The target is a class I SAM-dependent methyltransferase from Actinomycetes, possibly a single domain of it: MSEQHDFDRAYWERRWQEGHHGGAVGTSDPHPYLAEETSGLTPGTALDAGCGTGTEAIWLASHGWQVTAVDITSAALAVAAEHATASGVSERLRWVEADLTAWAPEARFDLVTTHYAHPVMPQLAFYDRISTWVAPGGTLLIVGHLHAPGATGHGHHPPEEASVTLADIIAGLDSTTWEILTAEEHHRTVTDPGGQEKTLHDVVVRATRRS

The starting design is a 94-residue minibinder: SKSFNLLDALEANGGILENKDYGLTLDDAYEHLWRKGYEVLEEPIIEPDDEDPNITVWTLKVVDPYGKIFTLFIAVDEDDNVLAAAKFDFDGNQ

The site spans a target helix bearing Trp12 and Trp16, a patch around Thr73 and Ala75, histidine-rich loops around His118 and His154, and strand residues including Val190 and Leu200. All structures and outcomes here come from computation, with nothing measured in the laboratory. Each mutant edits the binder and is compared with the parent, the best design so far.

## Ile16 to His

Problem: Binder loop residue Ile16 rests against the target's Arg9 and Trp12. What happens when it becomes His?

Solution: The mutant is a comparable predicted binder, so the parent stays. His16 hydrogen-bonds to Arg9 but gives up the packing, which may be an even trade.

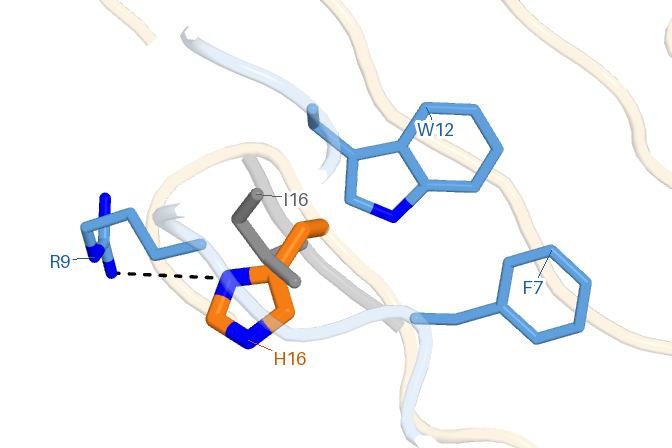
Ile16 to His, with the old side chain gray, the new one orange, and target Phe7, Arg9 and Trp12 blue. Each close-up shows one of several predicted models, with close polar atoms joined by dashes; some don't hold up in repeat predictions, and the text doesn't count them.

## Arg35 to Lys

Problem: Arg35, in the binder's second helix, hydrogen-bonds to the backbone of target His118 and Pro119 and lies against His118 and Val120. How does Lys compare?

Solution: Lys gives a poorer predicted binder, with no reliably modelled pose. Since the charge is unchanged, arginine's reach and its several hydrogen-bond donors probably matter.

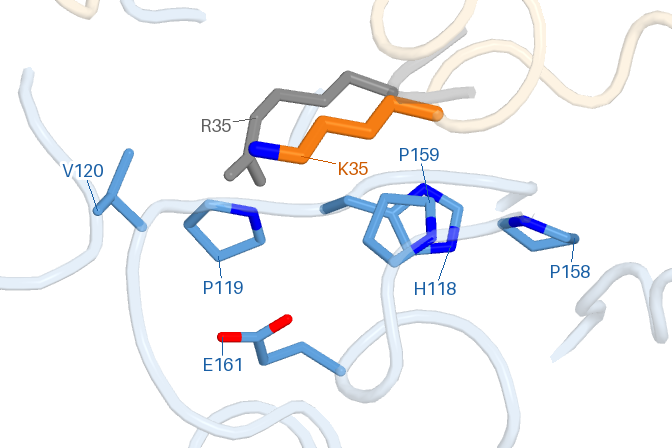
Arg35 to Lys beside target His118, Pro119 and Val120.

## Lys68 to Arg

Problem: Lys68, on the binder's third strand, contacts target Thr27. What does Arg do here?

Solution: Predicted binding is about the same, and Lys stays. Arg68 only grazes Thr27, while binder Thr71 picks up target His21. This contact seems to favor neither basic residue.

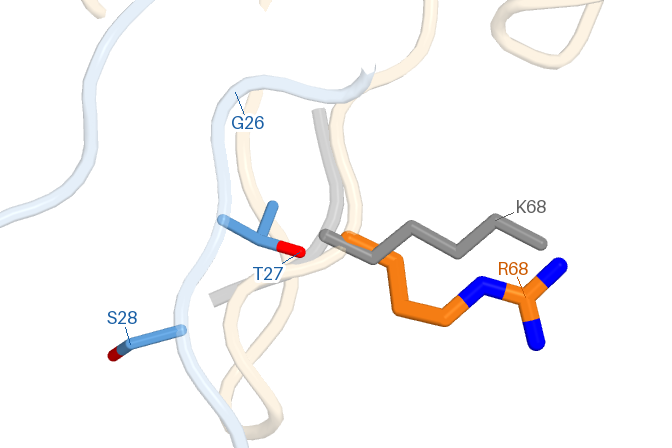
Lys68 to Arg near target Gly26, Thr27 and Ser28.

## Ile16 to Glu

Problem: What if binder Ile16, against target Arg9 and Trp12, becomes the acidic Glu?

Solution: It is neither a better nor a poorer predicted binder, and Ile stays. Glu16 touches both residues, so its methylene groups may stand in for the hydrophobic side chain.

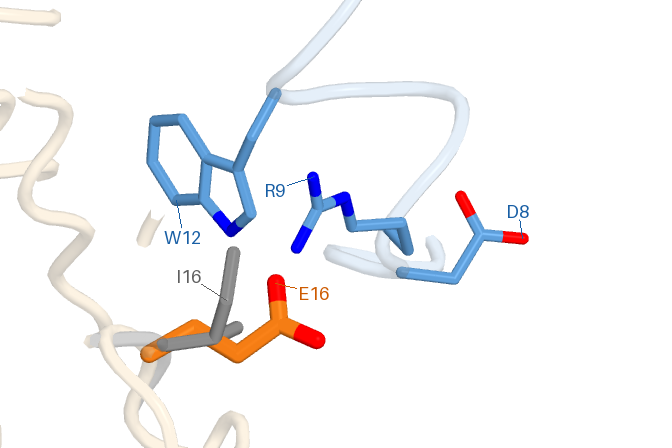
Ile16 to Glu with target Asp8, Arg9 and Trp12.

## Gly37 to Ser

Problem: Gly37, in a binder loop, hydrogen-bonds through its backbone to target His145. What follows from an edit to Ser?

Solution: The mutant is a far better predicted binder and becomes the parent. Ser37 hydrogen-bonds to the backbone of target Tyr116 and nestles against Tyr116 and His145. A small polar side chain probably anchors the loop, outweighing the lost salt bridge between binder Lys36 and target Asp71.

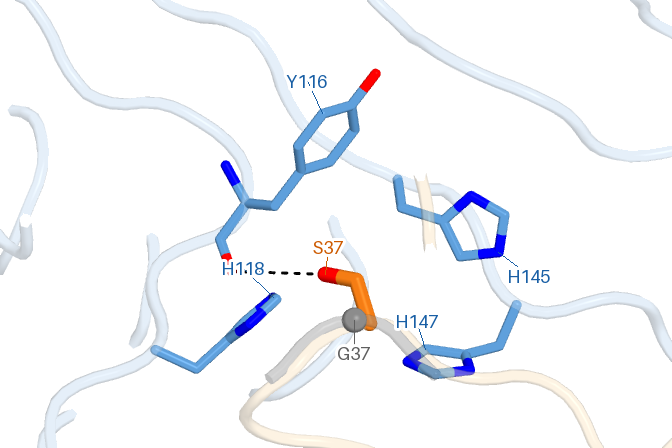
Gly37 to Ser among target Tyr116, His118, His145 and His147.

## Ile46 to Tyr

Problem: Ile46, on the binder's first strand, leans on target His154. How does Tyr fare?

Solution: Predicted binding hardly moves, so Ile remains. Tyr46 keeps the contact and adds a hydrogen bond to His154, perhaps offset by the loss of a salt bridge from binder Glu51 to target Arg14.

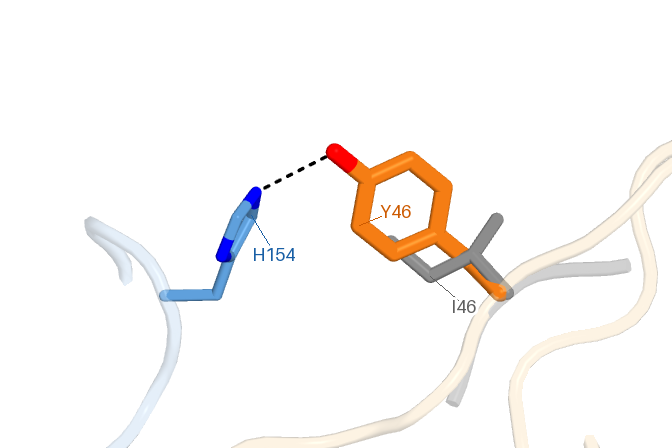
Ile46 to Tyr next to target His154.

## Ala9 to Glu

Problem: Ala9, in the binder's first helix, has no consistent contact with the target. What is the effect of Glu?

Solution: A better predicted binder results, and Glu9 is carried forward. It reaches target Ala75, while binder Trp34 gains contacts with target His118 and Ala162. The local contact is modest, so the benefit may lie in how the whole binder settles.

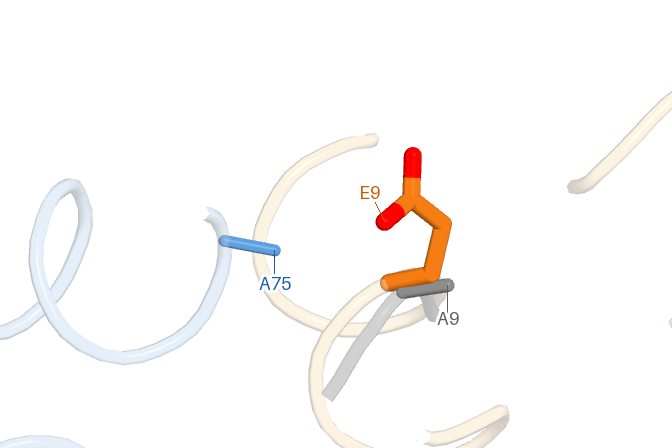
Ala9 to Glu beside target Ala75.

## Asn5 to Asp and Glu43 to Gln

Problem: In the binder's loops, Asn5 brushes target Thr73 and Glu43 hydrogen-bonds to target His154. What if they become Asp and Gln, respectively?

Solution: The pair makes a poorer predicted binder and is dropped. Asp5 still brushes Thr73, while Gln43 only skims target Thr152 and His154. The missing hydrogen bond could be responsible, but neither edit is tested alone.

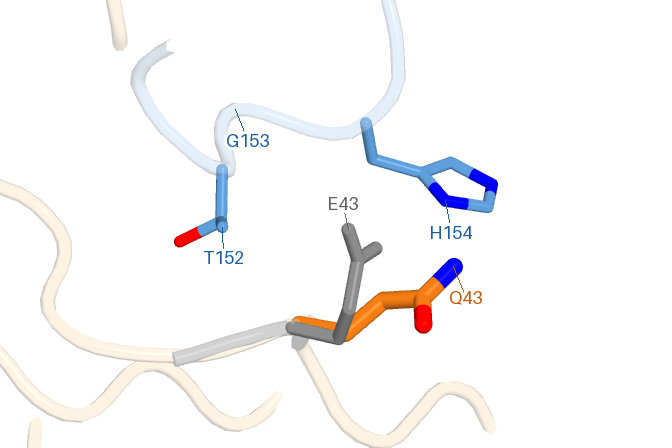
Glu43 to Gln near target Thr152, Gly153 and His154.

## Glu39 to Thr

Problem: Binder loop residue Glu39 lies against target His145 and hydrogen-bonds to it and to the backbone of Ala148. How does Thr compare?

Solution: This mutant is a poorer predicted binder. Thr39 touches target Leu200 instead and makes neither hydrogen bond, probably because it is too short to reach those partners.

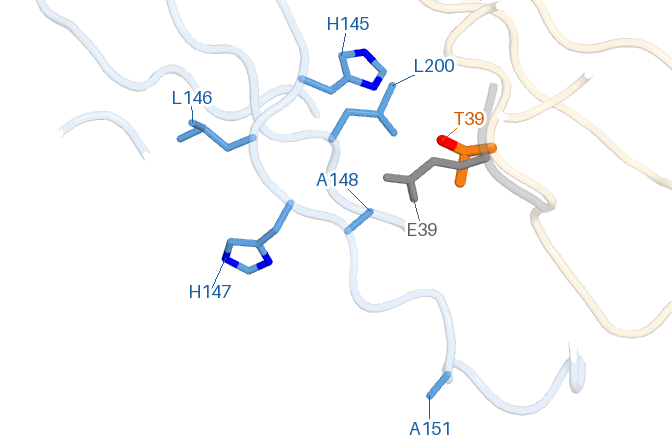
Glu39 to Thr with target His145, Ala148 and Leu200.

## Asp8 to Asn

Problem: Asp8, in the binder's first helix, hydrogen-bonds to target Thr73, touches Ala76 and sits near the like-charged Asp71. What does neutral Asn do?

Solution: Asn yields a poorer predicted binder, so Asp stays. Asn8 keeps the hydrogen bond, contacts Thr73 and Ala76, and removes the like-charge pairing. These contacts do not explain the decline.

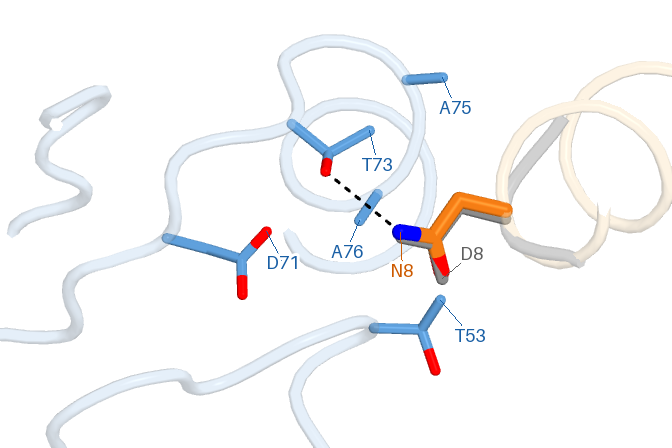
Asp8 to Asn near target Asp71, Thr73 and Ala76.

## Tyr38 to His and Gly92 to Leu

Problem: Binder loop residues Tyr38 and Gly92 make only glancing contact with target His147 and Trp16, respectively. What happens with His at 38 and Leu at 92?

Solution: Together they give a better predicted binder, the new parent. His38 remains marginal at His147, whereas Leu92 settles against target Val25 and Thr27. Binder Arg35 also gains a backbone hydrogen bond with target His118. Leucine's added nonpolar contact is a plausible cause, though the credit cannot be divided between the edits.

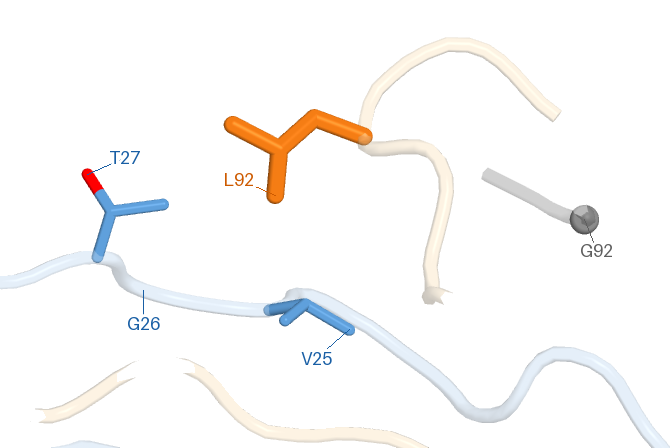
Gly92 to Leu by target Val25, Gly26 and Thr27, with the old binder laid onto the new pose.

## Lys61 to Gly and Ala75 to Ile

Problem: On the binder's strands, Lys61 contacts target Pro193, and Ala75 contacts target Phe7 and Trp12. What comes of Gly at 61 with Ile at 75?

Solution: The result is a poorer predicted binder. Gly61 loses Pro193, and Ile75 meets the same aromatic rings as Ala did. Glycine may loosen the strand, or isoleucine may crowd the rings; this mutant cannot separate the two.

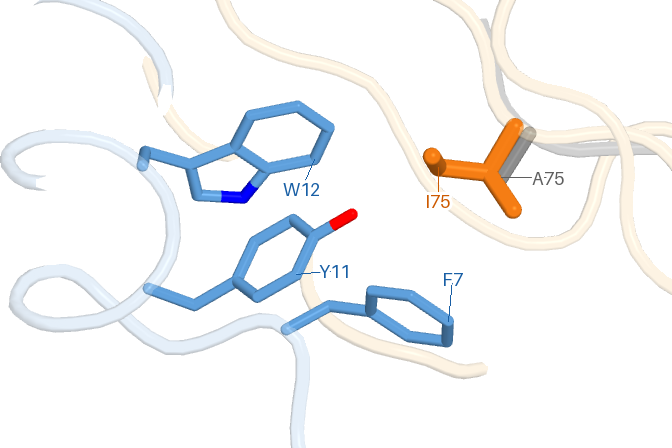
Ala75 to Ile facing target Phe7, Tyr11 and Trp12.

## Leu41 to Met

Problem: Leu41, in a binder loop, lies along target Lys198. How does Met fare?

Solution: The mutant is a similar predicted binder, and Leu stays. Met41 keeps the Lys198 contact and adds a hydrogen bond from its backbone to target Gln196. Either nonpolar side chain seems to suit lysine's hydrocarbon stem.

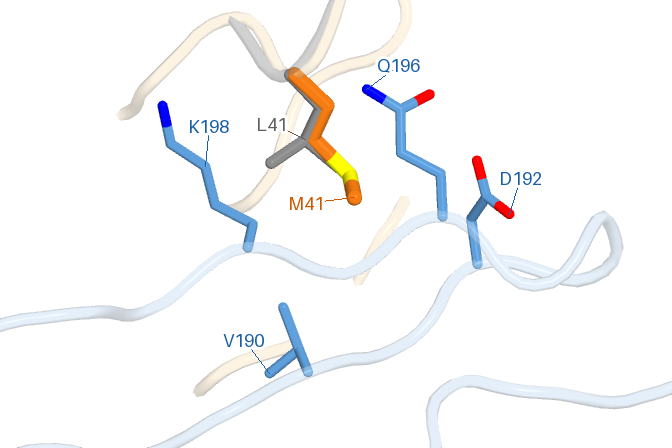
Leu41 to Met near target Gln196 and Lys198.

## Ile16 to Asp and Trp34 to His

Problem: Binder Ile16 touches target Arg9 and Trp12, while Trp34, in the binder's second helix, sits against target His118, Pro158, Pro159 and Ala162. What if they become Asp and His, respectively?

Solution: This is a far poorer predicted binder, and it cannot be placed on the target with confidence. Position 16 tolerates His and Glu, so suspicion falls on losing the large indole ring, although Asp16 may contribute.

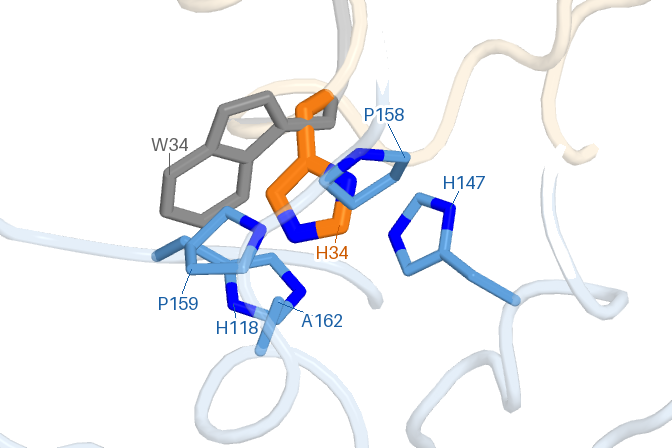
Trp34 to His by target His118, Pro158, Pro159 and Ala162, with the mutant laid onto the parent's pose.

## Glu11 to Ser

Problem: Glu11, in the binder's first helix, rests on target Val79. What does the shorter Ser do?

Solution: Predicted binding is essentially unchanged, and the parent stays. Ser11 scarcely reaches Val79, suggesting that this contact contributes little.

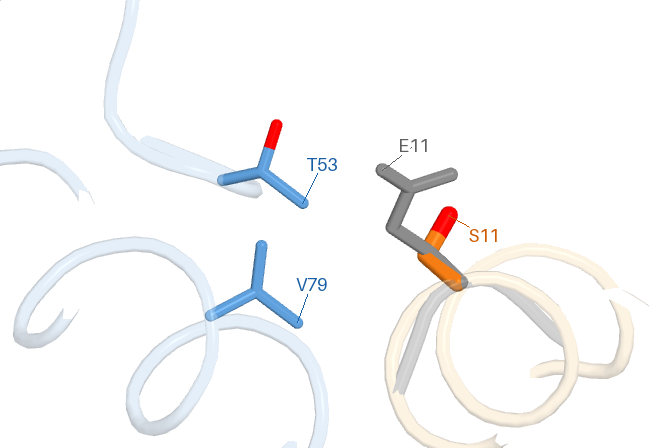
Glu11 to Ser with target Thr53 and Val79.

## Asp8 to Leu and Asn19 to Leu

Problem: Binder Asp8 hydrogen-bonds to target Thr73, beside Ala76 and Asp71. Binder loop residue Asn19 hydrogen-bonds to the backbone of target His5 and touches Phe7. What if both become Leu?

Solution: As a predicted binder the mutant is level with the parent, and neither edit is kept. Leu8 lies against Thr73 and Ala76, while Leu19 has no lasting contact. New hydrogen bonds, from binder Ser3 to target Thr73 and binder Glu18 to target Phe7, may make up for those lost.

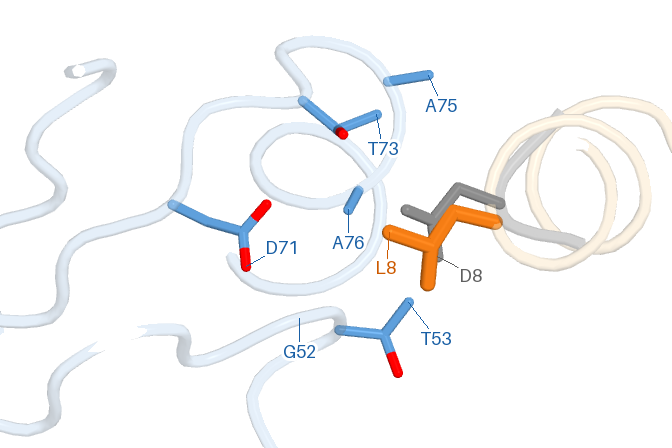
Asp8 to Leu among target Asp71, Thr73 and Ala76.

## Trp34 to Lys

Problem: Binder Trp34 contacts target His118, Pro158, Pro159 and Ala162. What happens when it alone changes, to Lys?

Solution: Lys makes a far poorer predicted binder, with no dependable pose. A flexible, charged chain probably cannot replace a broad ring against prolines and a histidine. This supports the idea that losing Trp34 also hurts the earlier double mutant.

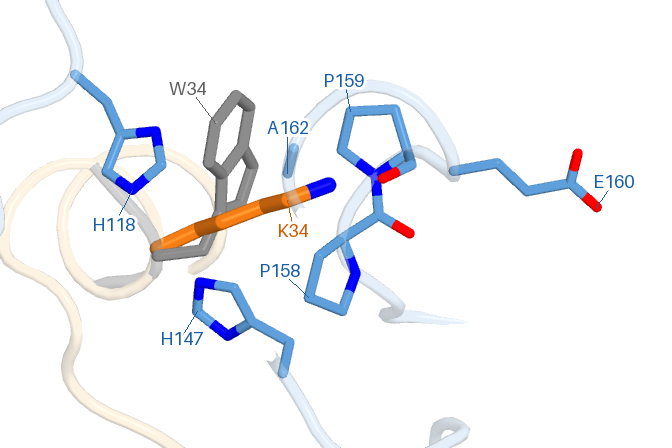
Trp34 to Lys by target His118, Pro158, Pro159 and Ala162, with the mutant laid onto the parent's pose.

## Glu9 to Ile

Problem: In the current parent, binder Glu9 only grazes target Ala75. How does the nonpolar Ile compare?

Solution: The mutant is a far poorer predicted binder. Ile9 also just grazes Ala75, but binder Lys2 loses target Ile72 and its salt bridge to Asp99, and binder Asp8 loses its hydrogen bond to target Thr73. Since Glu outperforms both Ala and Ile, it may help position this end of the binder indirectly.

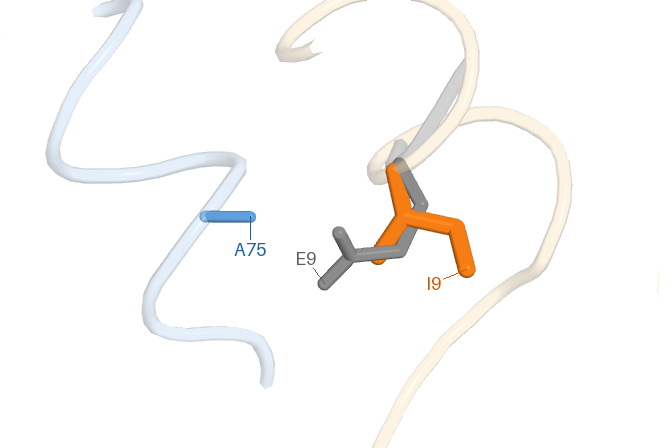
Glu9 to Ile beside target Ala75.

## The best design

The best design carries Ala9 to Glu, Gly37 to Ser, Tyr38 to His and Gly92 to Leu, and is a far better predicted binder than the start, with a confidently modelled interface.

Its sequence is: SKSFNLLDELEANGGILENKDYGLTLDDAYEHLWRKSHEVLEEPIIEPDDEDPNITVWTLKVVDPYGKIFTLFIAVDEDDNVLAAAKFDFDLNQ

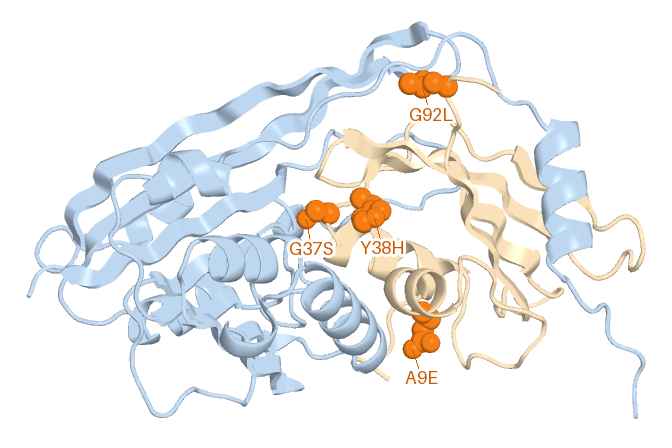
The final complex, with the target pale blue, the binder pale orange and side chains that differ from the start as orange spheres.

## What this target wants

The predictions favor a binder anchored by positions 34 to 39. They call for a broad aromatic Trp34 against target Pro158 and Pro159, Arg35 bonding to the target backbone at His118 and Pro119, a small hydroxyl-bearing Ser37 beside target Tyr116, and a long Glu39 reaching target His145 and Ala148. Elsewhere on the binder they favor Glu9, and Leu92 together with His38.

Binder Phe73 and Phe88 cover target Trp12 and Trp16 in the model, though no mutant tests them. Binder positions 11, 16, 41, 46 and 68 accept the single edits tried with little predicted change, even when a hydrogen bond is added.

The predictions argue against replacing Trp34, shortening Arg35 or Glu39, and placing Ile at 9 or Asn at 8. They also disfavor Asp5 paired with Gln43, and Gly61 paired with Ile75.